A designed minibinder against a bacterial DUF1330 domain-containing protein

The target is a DUF1330 domain-containing protein from Bacteria.

Target sequence: MNGLLSMTETKKGYLIILFQSINNMEKFEAYRQLAAPVLENCGARFLTRGMPEKTYEHGQSERVVLLEFDSVAAAISLYESPAYQESLKALGDGAVRDVRIVAGY

Starting binder sequence: NRERMSEREREREREDERIVKEYFRERYKDDPVALKQLEEFFETPQFATFAKPLAKYLRKKKQ

The two are predicted to dock like this:
């Protein structure tokens, strides 16, 4: 068995959500209520979800969510899913976020 | 009591789920890929948790 080749073919996917600002608490709370069950059902593992303990340079003192998926495709599928998109509709302009999906090693 | 609340909560959950399922089925009636993904989600325990706040929102929009 070639473990190195297998690891290369099954890289994890990471969904990184960096909040930049929360502009409307009602919309943000509505987003949280809708998004939480979707994120908890998508097969991902929450690696962190909370406020920074420390910030440097341009780091914002705002919520960070880091989710680990079995693949980049799984992370993309979650973000683009109708249920998650409904939560984003509820969020509307209630927050500004920097959202990235990247492969792990 | 907790058991009495659970029975009321289960009835409310069924109503909430019906409302949300109807909403999604109508909205995505012409998108079979999205509908398949949604129907799978409907069968999960997490769907009840999702349906509650969305049903509340959908009731407010009708008013």
């Amino acid at each position: 068995m070639n473990g190195l080749l297998s690891m290369t073919e099954t890289k994890k996917g990471y969904l990184i959500i960096l909040f930049q600002s929360i502009n409307n608490m009602e919309k943000f709370e509505a987003y949280r209520q809708l998004a939480a069950p979707v994120l908890e059902n998508c097969g991902a593992r929450f690696l962190t979800r909370g406020m920074p303990e420390k910030t440097y340079e341009h780091g914002q003192s705002e919520r960070v969510v880091l989710l680990e998926f079995d693949s980049v495709a799984a992370a993309i599928s979650l973000y683009e899913s109708p249920a998650y998109q409904e939560s984003l509709k509820a969020l509307g302009d209630g927050a500004v976020r920097d959202v990235r999906i990247v492969a792990g090693y | 009591n907790r058991e009495r609340m659970s029975e009321r909560e289960r009835e409310r959950e069924r109503e909430d789920e019906r409302i949300v399922k109807e909403y999604f089925r109508e909205r995505y009636k012409d998108d079979p890929v999205a509908l398949k993904q949604l129907e799978e989600f409907f069968e999960t325990p997490q769907f009840a948790t999702f349906a509650k706040p969305l049903a509340k929102y959908l009731r407010k929009k009708k008013q």

Everything here is computed, not measured: the structures are predicted, each change in binding reflects how a structure prediction model rates that mutant's interface, and whether any of these designs really binds is unknown.

True or false: relative to the parent, here the starting design, the double mutant Arg27Tyr + Phe50Tyr would favor binding to the target? False; it is predicted to disfavor binding, by a large margin, and the parent stays as it is. In the parent, Arg27 on the binder's first helix sits close to the target's Lys89, a like charge, while Phe50 on the third helix lies against the target's Leu34, Pro37, Val38 and Ala83. The model gives neither new tyrosine a reliable placement, so there are no new contacts to read. One possible reason is that Tyr50 brings a polar hydroxyl to a mostly nonpolar patch, but the pair is not separated, so neither substitution can be singled out.

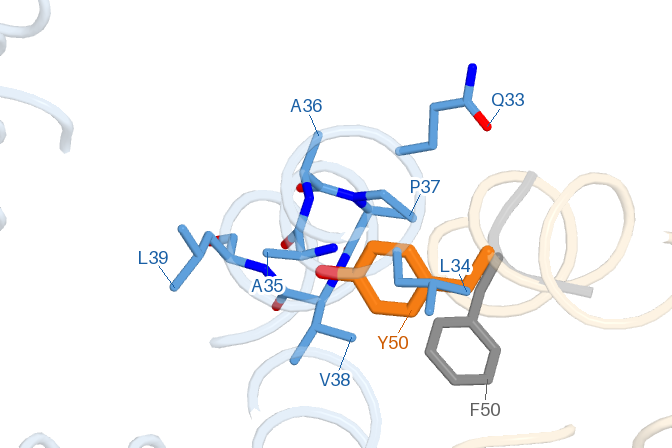
Close-up of Phe50Tyr laid onto the earlier design's pose, with the old side chain in gray, the new one in orange and target residues including Leu34, Pro37 and Val38 in blue. Throughout, dashed lines are the polar contacts of just the one model drawn; the text counts only contacts that most of the models share.

What is the expected binding outcome of Gln46Leu relative to the parent? Likely much impaired, so Gln46 remains. This residue is on the binder's third helix, where it touches the target's Pro37 and Asn41. The mutant's interface is not predicted with confidence, so what Leu46 would touch is unknown. Leucine is similar in size but has no polar amide, and that may be a poor exchange beside the polar Asn41.

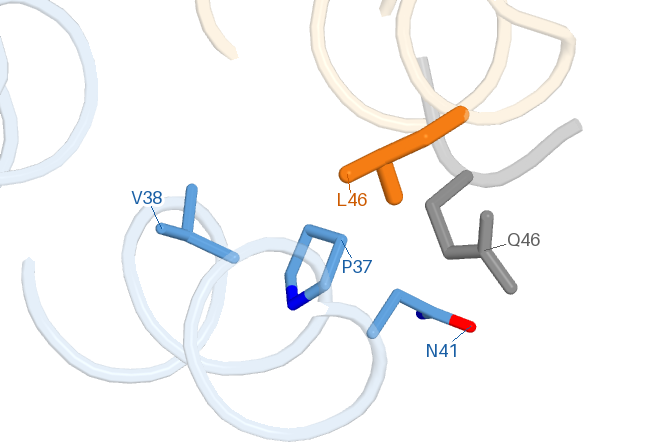
Close-up of Gln46Leu, with the target's Pro37, Val38 and Asn41.

Can you tell me whether Phe24Tyr improves or worsens binding to the target? It is predicted to worsen it, and strongly; the parent keeps Phe24. That phenylalanine, on the first helix, rests against the target's Glu86. The substitution keeps the aromatic ring and adds only a hydroxyl, yet the model no longer places the residue with any certainty. The spot may favor a ring with no polar group, though the contacts alone do not show why so small a change costs so much.

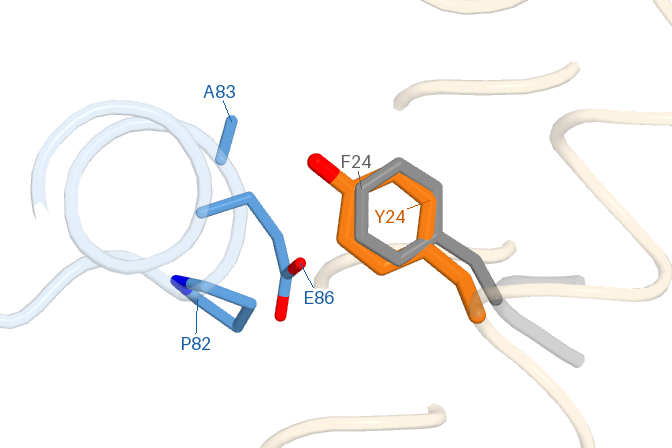
Close-up of Phe24Tyr, with the target's Pro82, Ala83 and Glu86.

True or false: relative to the parent, Arg27Pro would favor binding to the target? False; it is predicted to disfavor binding by a wide margin, and Arg27 is retained. The substitution removes a positive charge that sits near the target's Lys89, which might sound helpful. But position 27 lies within the first helix, and proline tends to break helices, so the likely cost is to the binder's own shape. No trustworthy pose is available to check this.

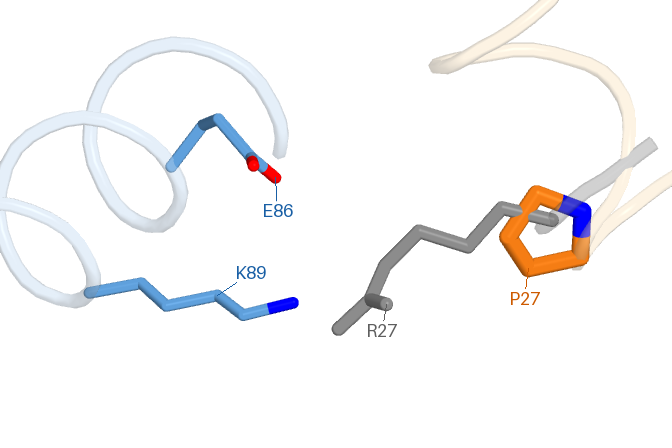
Close-up of Arg27Pro laid onto the earlier design's pose, with the target's Glu86 and Lys89.

What is the expected binding outcome of Gln46Glu + Leu54Trp relative to the parent? Likely far worse than the parent, which is kept. Both positions are on the third helix: Gln46 meets the target's Pro37 and Asn41, and Leu54 meets Glu86. Neither new side chain gets a dependable position in the model. Tryptophan is much bulkier than leucine and may not fit, but glutamate also adds a negative charge, and the double mutant cannot say which matters more.

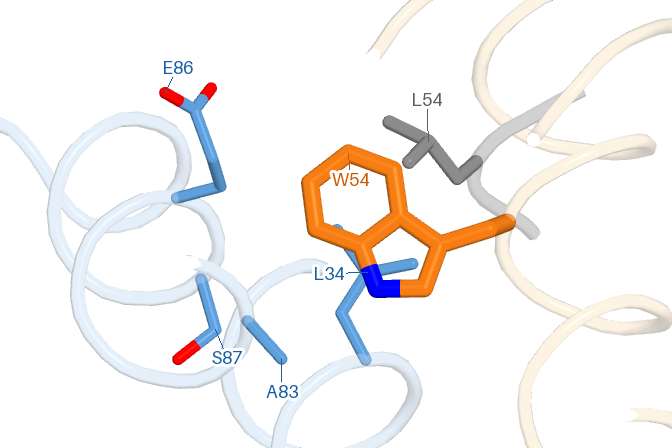
Close-up of Leu54Trp, with the target's Leu34, Ala83, Glu86 and Ser87.

Can you tell me whether Pro53Ala + Leu54Met improves or worsens binding to the target? It is predicted to improve it, by a large margin, and both substitutions are carried into a new parent. Ala53 still touches the target's Gln33 and Leu34, as Pro53 did. Met54 keeps the contact with Glu86 and adds one with Leu34. Elsewhere, the binder's Tyr57 now reaches the target's Ala90, and its Lys60 forms a salt bridge with the target's Glu26. Replacing a proline with alanine generally suits a helix, which may help, but the two substitutions come together and the credit cannot be divided.

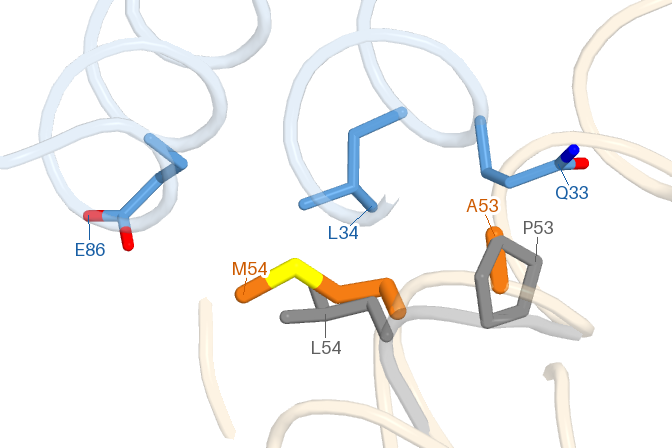
Close-up of Pro53Ala and Leu54Met, with the target's Gln33, Leu34 and Glu86.

True or false: relative to the parent, Thr49Arg would favor binding to the target? False; binding is predicted to be about unchanged, and the parent keeps Thr49. On the third helix, Thr49 sits against the target's Pro37. Arg49 holds that contact and adds a salt bridge with the target's Glu40. An extra charge pair might be expected to help, but here it brings no predicted gain, perhaps because such pairs are often weak where water can reach them.

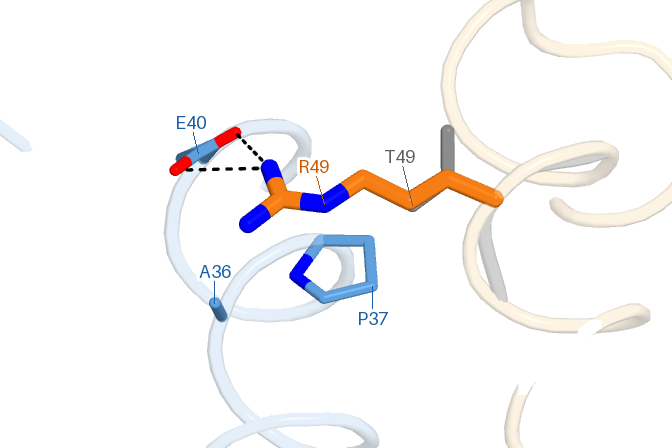
Close-up of Thr49Arg, with the target's Ala36, Pro37 and Glu40.

What is the expected binding outcome of Tyr28Leu + Phe41Leu relative to the parent? Likely heavily impaired; neither substitution is adopted. In the parent, Tyr28 on the first helix lies against the target's Pro82 and hydrogen-bonds to Glu86, while Phe41 on the second helix fills a patch made by Val38, Asn41 and Ala83. The double mutant's pose is too uncertain to show what replaces these contacts. Two aromatic rings are lost at once, which may leave the interface thinner, but the share of each is unknown.

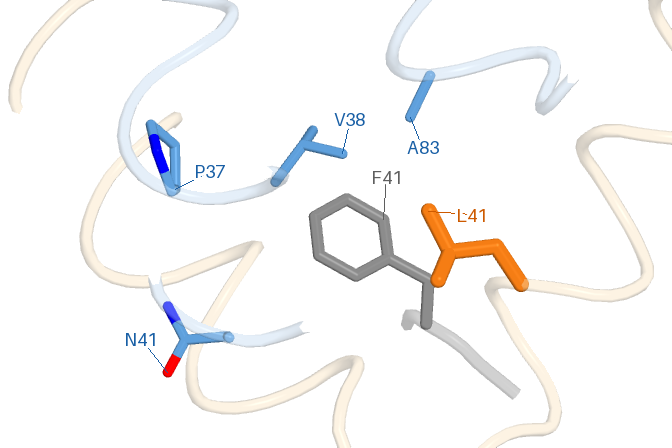
Close-up of Phe41Leu, with the target's Pro37, Val38, Asn41 and Ala83.

Can you tell me whether Tyr28Leu, now on its own, improves or worsens binding to the target? It is predicted to worsen it greatly, and Tyr28 stays. This time the contacts can be read: Leu28 still rests on the target's Pro82, but the hydrogen bond to Glu86 is gone. Leucine has no polar group with which to make one, so that loss is a plausible part of the cost.

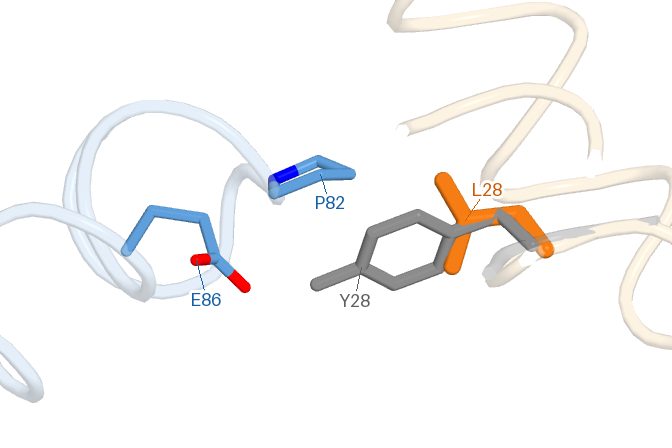
Close-up of Tyr28Leu, with the target's Pro82 and Glu86.

True or false: relative to the parent, Tyr28Gln + Ala53Leu would favor binding to the target? False; it is predicted to disfavor binding, plainly though not as severely as Tyr28Leu alone, and the parent is unchanged. Gln28 still touches the target's Pro82 but loses the hydrogen bond to Glu86. Leu53, larger than alanine, keeps Gln33 and gives up Leu34. The binder's Phe24 gains contacts with Pro82 and Ala83, which evidently do not make up the difference. The loss of the bond to Glu86 may contribute, but the effects of the two substitutions are not separated.

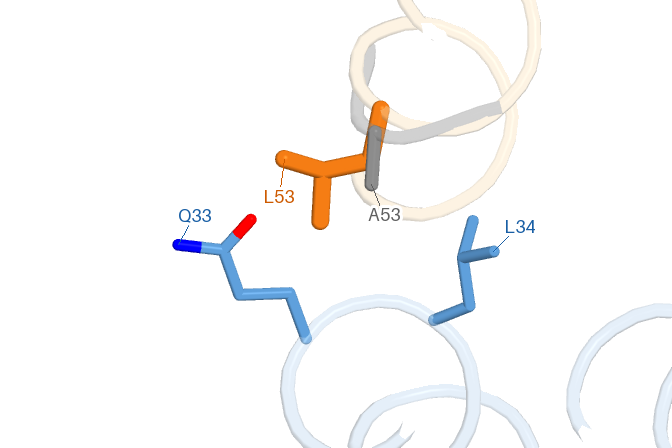
Close-up of Ala53Leu, with the target's Gln33 and Leu34.

What is the expected binding outcome of Phe24Arg relative to the parent? Likely far poorer, so Phe24 is kept. The parent's phenylalanine lies against the target's Glu86, and an arginine there could in principle pair with that negative charge. The model finds no pose it can stand behind, so no such pairing can be claimed. As with tyrosine at this position, a more polar side chain seems to be a bad replacement for a plain ring.

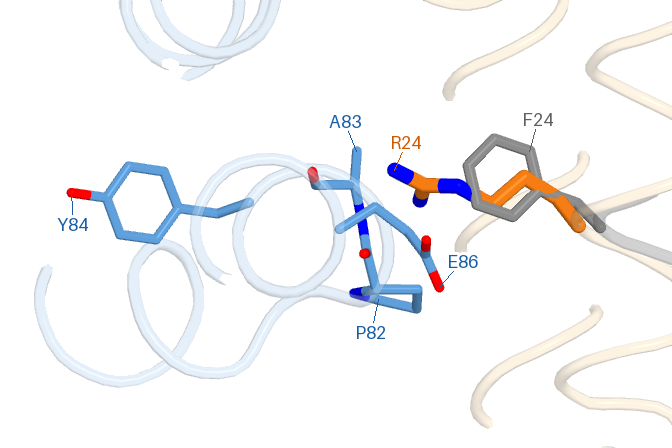
Close-up of Phe24Arg laid onto the earlier design's pose, with the target's Pro82, Ala83, Tyr84 and Glu86.

Can you tell me whether Ala34Leu improves or worsens binding to the target? It is predicted to worsen it by a large margin; the parent keeps Ala34. This small residue on the second helix touches the target's Pro82. Leu34 on the binder touches the same proline, and the binder's Phe24 gains a contact with it too. The contact list therefore does not explain the loss; crowding from the larger side chain is one possibility.

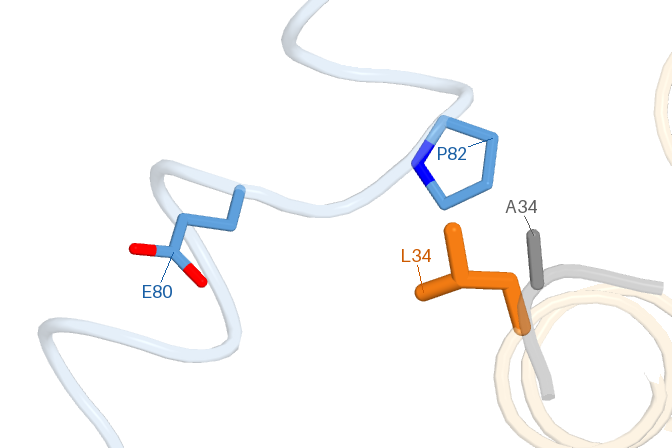
Close-up of Ala34Leu, with the target's Glu80 and Pro82.

True or false: relative to the parent, Leu38Phe would favor binding to the target? False; it is predicted to disfavor binding strongly, and Leu38 remains. Leu38, on the second helix, also sits against the target's Pro82. Where Phe38 would go is left unresolved. Its ring is bulkier than leucine, so it may not fit the space without shifting its neighbors.

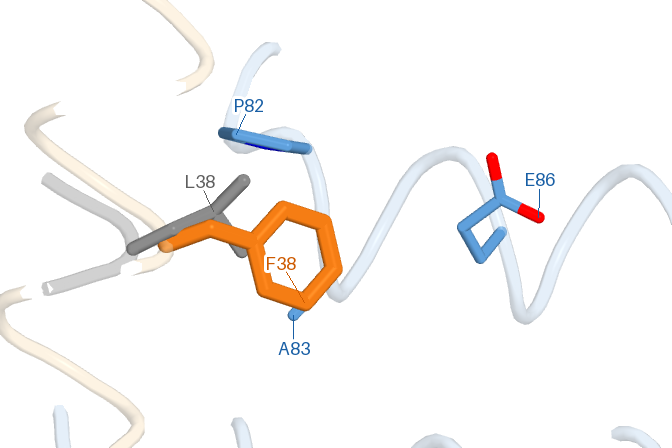
Close-up of Leu38Phe, with the target's Pro82, Ala83 and Glu86.

What is the expected binding outcome of Leu38Phe + Thr49Gly relative to the parent? Likely much impaired, and neither substitution is kept. Here Phe38 can be seen touching the target's Pro82, Ala83 and Glu86, more than Leu38 does. Yet the binder's Tyr23 loses its hydrogen bond and its other contact with Glu86, and Tyr28 comes away from Pro82. Gly49, with no side chain, has only a faint contact with Pro37. New contacts from the binder's Gln37 to Pro82 and from Tyr57 to Ala30 do not compensate. The larger ring may displace the first helix's tyrosines, although the glycine could also contribute.

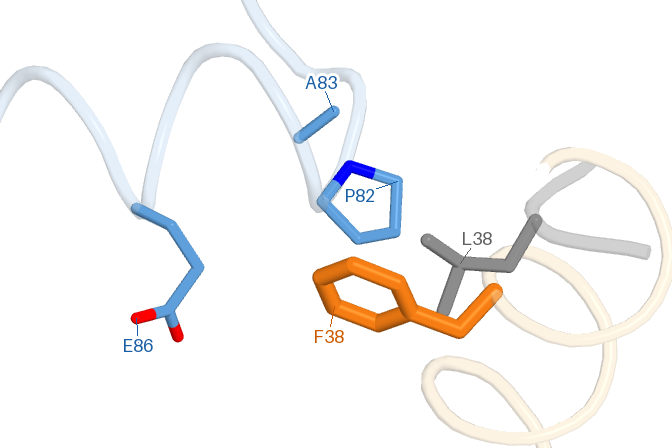
Close-up of Leu38Phe from the double mutant, with the target's Pro82, Ala83 and Glu86.

Can you tell me whether Phe41His improves or worsens binding to the target? It is predicted to worsen it severely, so Phe41 stays. The parent's phenylalanine covers the target's Val38, Asn41 and Ala83. Histidine is also aromatic, but smaller and more polar, and the model cannot say with confidence where it sits. That polarity may suit the nonpolar Val38 and Ala83 poorly.

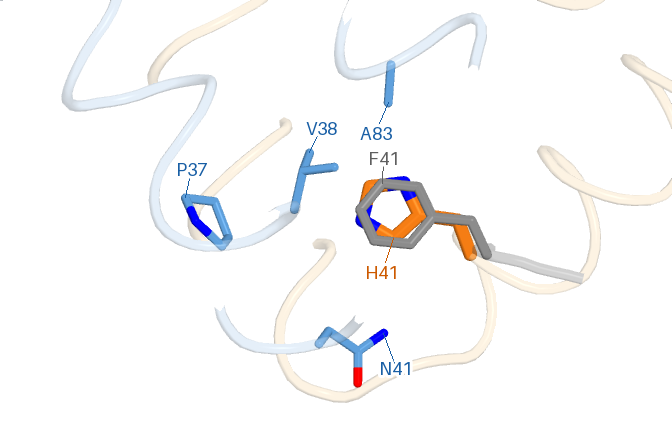
Close-up of Phe41His, with the target's Pro37, Val38, Asn41 and Ala83.

True or false: relative to the parent, Phe41Leu + Tyr57Met would favor binding to the target? False; it is predicted to disfavor binding, by a clear but not extreme amount, and the parent is retained. Leu41 makes only slight contact with the target's Asn41 and Ala83 and none with Val38. Met57, on the third helix, touches Leu34 and Ala90 just as Tyr57 does. The binder's Tyr23 also lets go of Glu86. Leucine's smaller size may leave the patch partly uncovered, though the pair is not tested apart.

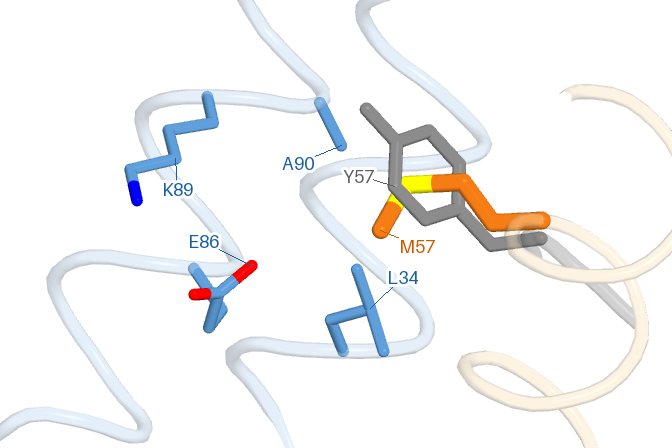
Close-up of Tyr57Met, with the target's Leu34, Glu86, Lys89 and Ala90.

What is the expected binding outcome of Phe24Arg + Phe41Asn relative to the parent? Likely far worse, and both phenylalanines are kept. They touch the target's Glu86 and the Val38, Asn41 and Ala83 patch, respectively. Neither replacement is placed reliably. Both swap a nonpolar ring for a polar side chain, which probably weakens the contact with nonpolar surface. Phe24Arg is already predicted to be very costly alone, so the mutant says little about Asn41 on the binder.

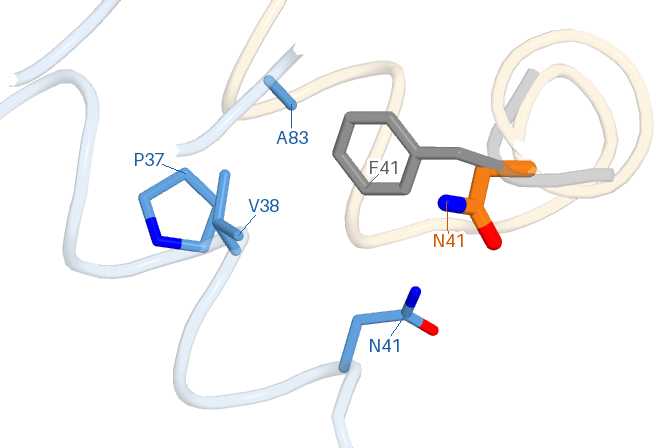
Close-up of Phe41Asn laid onto the earlier design's pose, with the target's Pro37, Val38, Asn41 and Ala83.

Can you tell me whether Tyr57Arg improves or worsens binding to the target? It is predicted to improve it, by a plain margin, and Arg57 joins Ala53 and Met54 in the new parent. Arg57 keeps the contacts that Tyr57 makes with the target's Leu34 and Ala90, and the binder's Phe24 now touches Pro82 as well as Glu86. Arginine's long, partly nonpolar chain can plausibly cover the same surface as tyrosine, but the contacts only partly explain the gain.

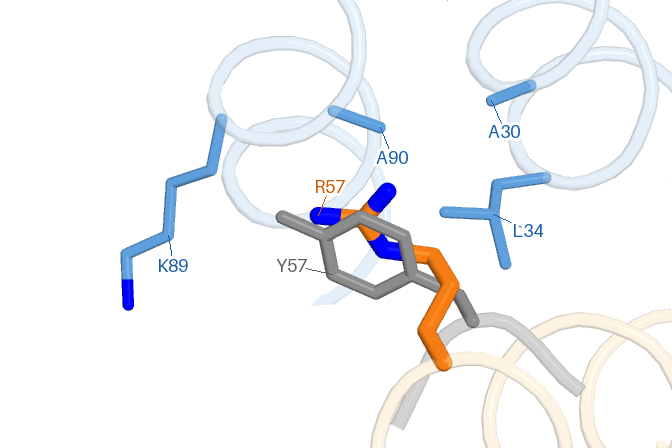
Close-up of Tyr57Arg, with the target's Ala30, Leu34, Lys89 and Ala90.

True or false: relative to the parent, Arg27Tyr + Ala53Ser would favor binding to the target? False; it is predicted to disfavor binding by a large margin, and the parent stands. Arg27 now forms a salt bridge with the target's Glu86 while remaining near the like-charged Lys89, and Ala53 touches Gln33 and Leu34. The mutant yields no pose firm enough to compare. Tyrosine cannot replace the charge pair with Glu86, which may matter, but the serine's part is unknown.

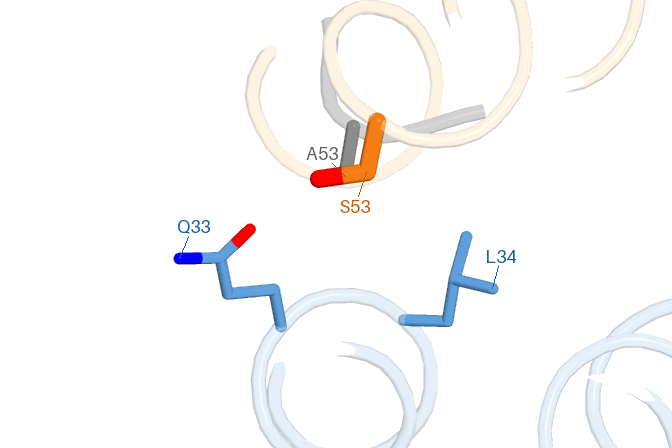
Close-up of Ala53Ser, with the target's Gln33 and Leu34.

The best design overall is therefore the last parent, the starting binder with Pro53Ala + Leu54Met + Tyr57Arg, and it is predicted to be far better than the start.

Final binder sequence: NRERMSEREREREREDERIVKEYFRERYKDDPVALKQLEEFFETPQFATFAKAMAKRLRKKKQ

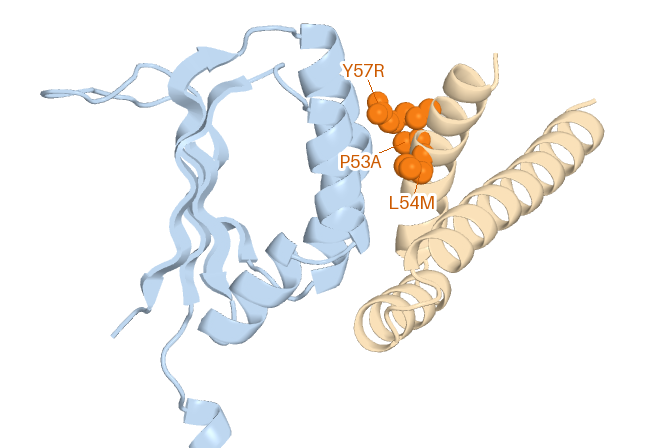
The whole final complex, with the target in pale blue, the binder in pale orange and the side chains that differ from the start as orange spheres.

What, then, does this target want from a binder? The predictions favor nonpolar side chains of the right size along its surface from Leu34 to Val38 and from Pro82 to Ala83. Phe41 and Phe24 look central: histidine at 41, and tyrosine or arginine at 24, are each costly alone, and the other changes at 41, tried only in pairs, also lose. Phe50 spans much of the same surface, but its one substitution is tested only alongside another.

Size matters on the second helix, where the predictions favor keeping Ala34 small and Leu38 as leucine; a larger side chain at either place is costly by itself. Near the target's Glu86, they favor Tyr28, which leucine does not replace. Tyr23 also contacts Glu86 and is never changed, so its importance is only suggested. Arg27 is best kept: proline there is costly alone, while tyrosine fails only in pairs.

On the third helix, the predictions favor Gln46 over leucine, Ala53 with Met54 over the original proline and leucine, and Arg57 over tyrosine. Larger or more polar residues at 53 appear only in losing pairs, so the case against them is tentative. Position 49 tolerates arginine without gaining from it. The changes to avoid are polar replacements for the phenylalanines at 24 and 41, extra bulk at 34 and 38, and proline within the first helix.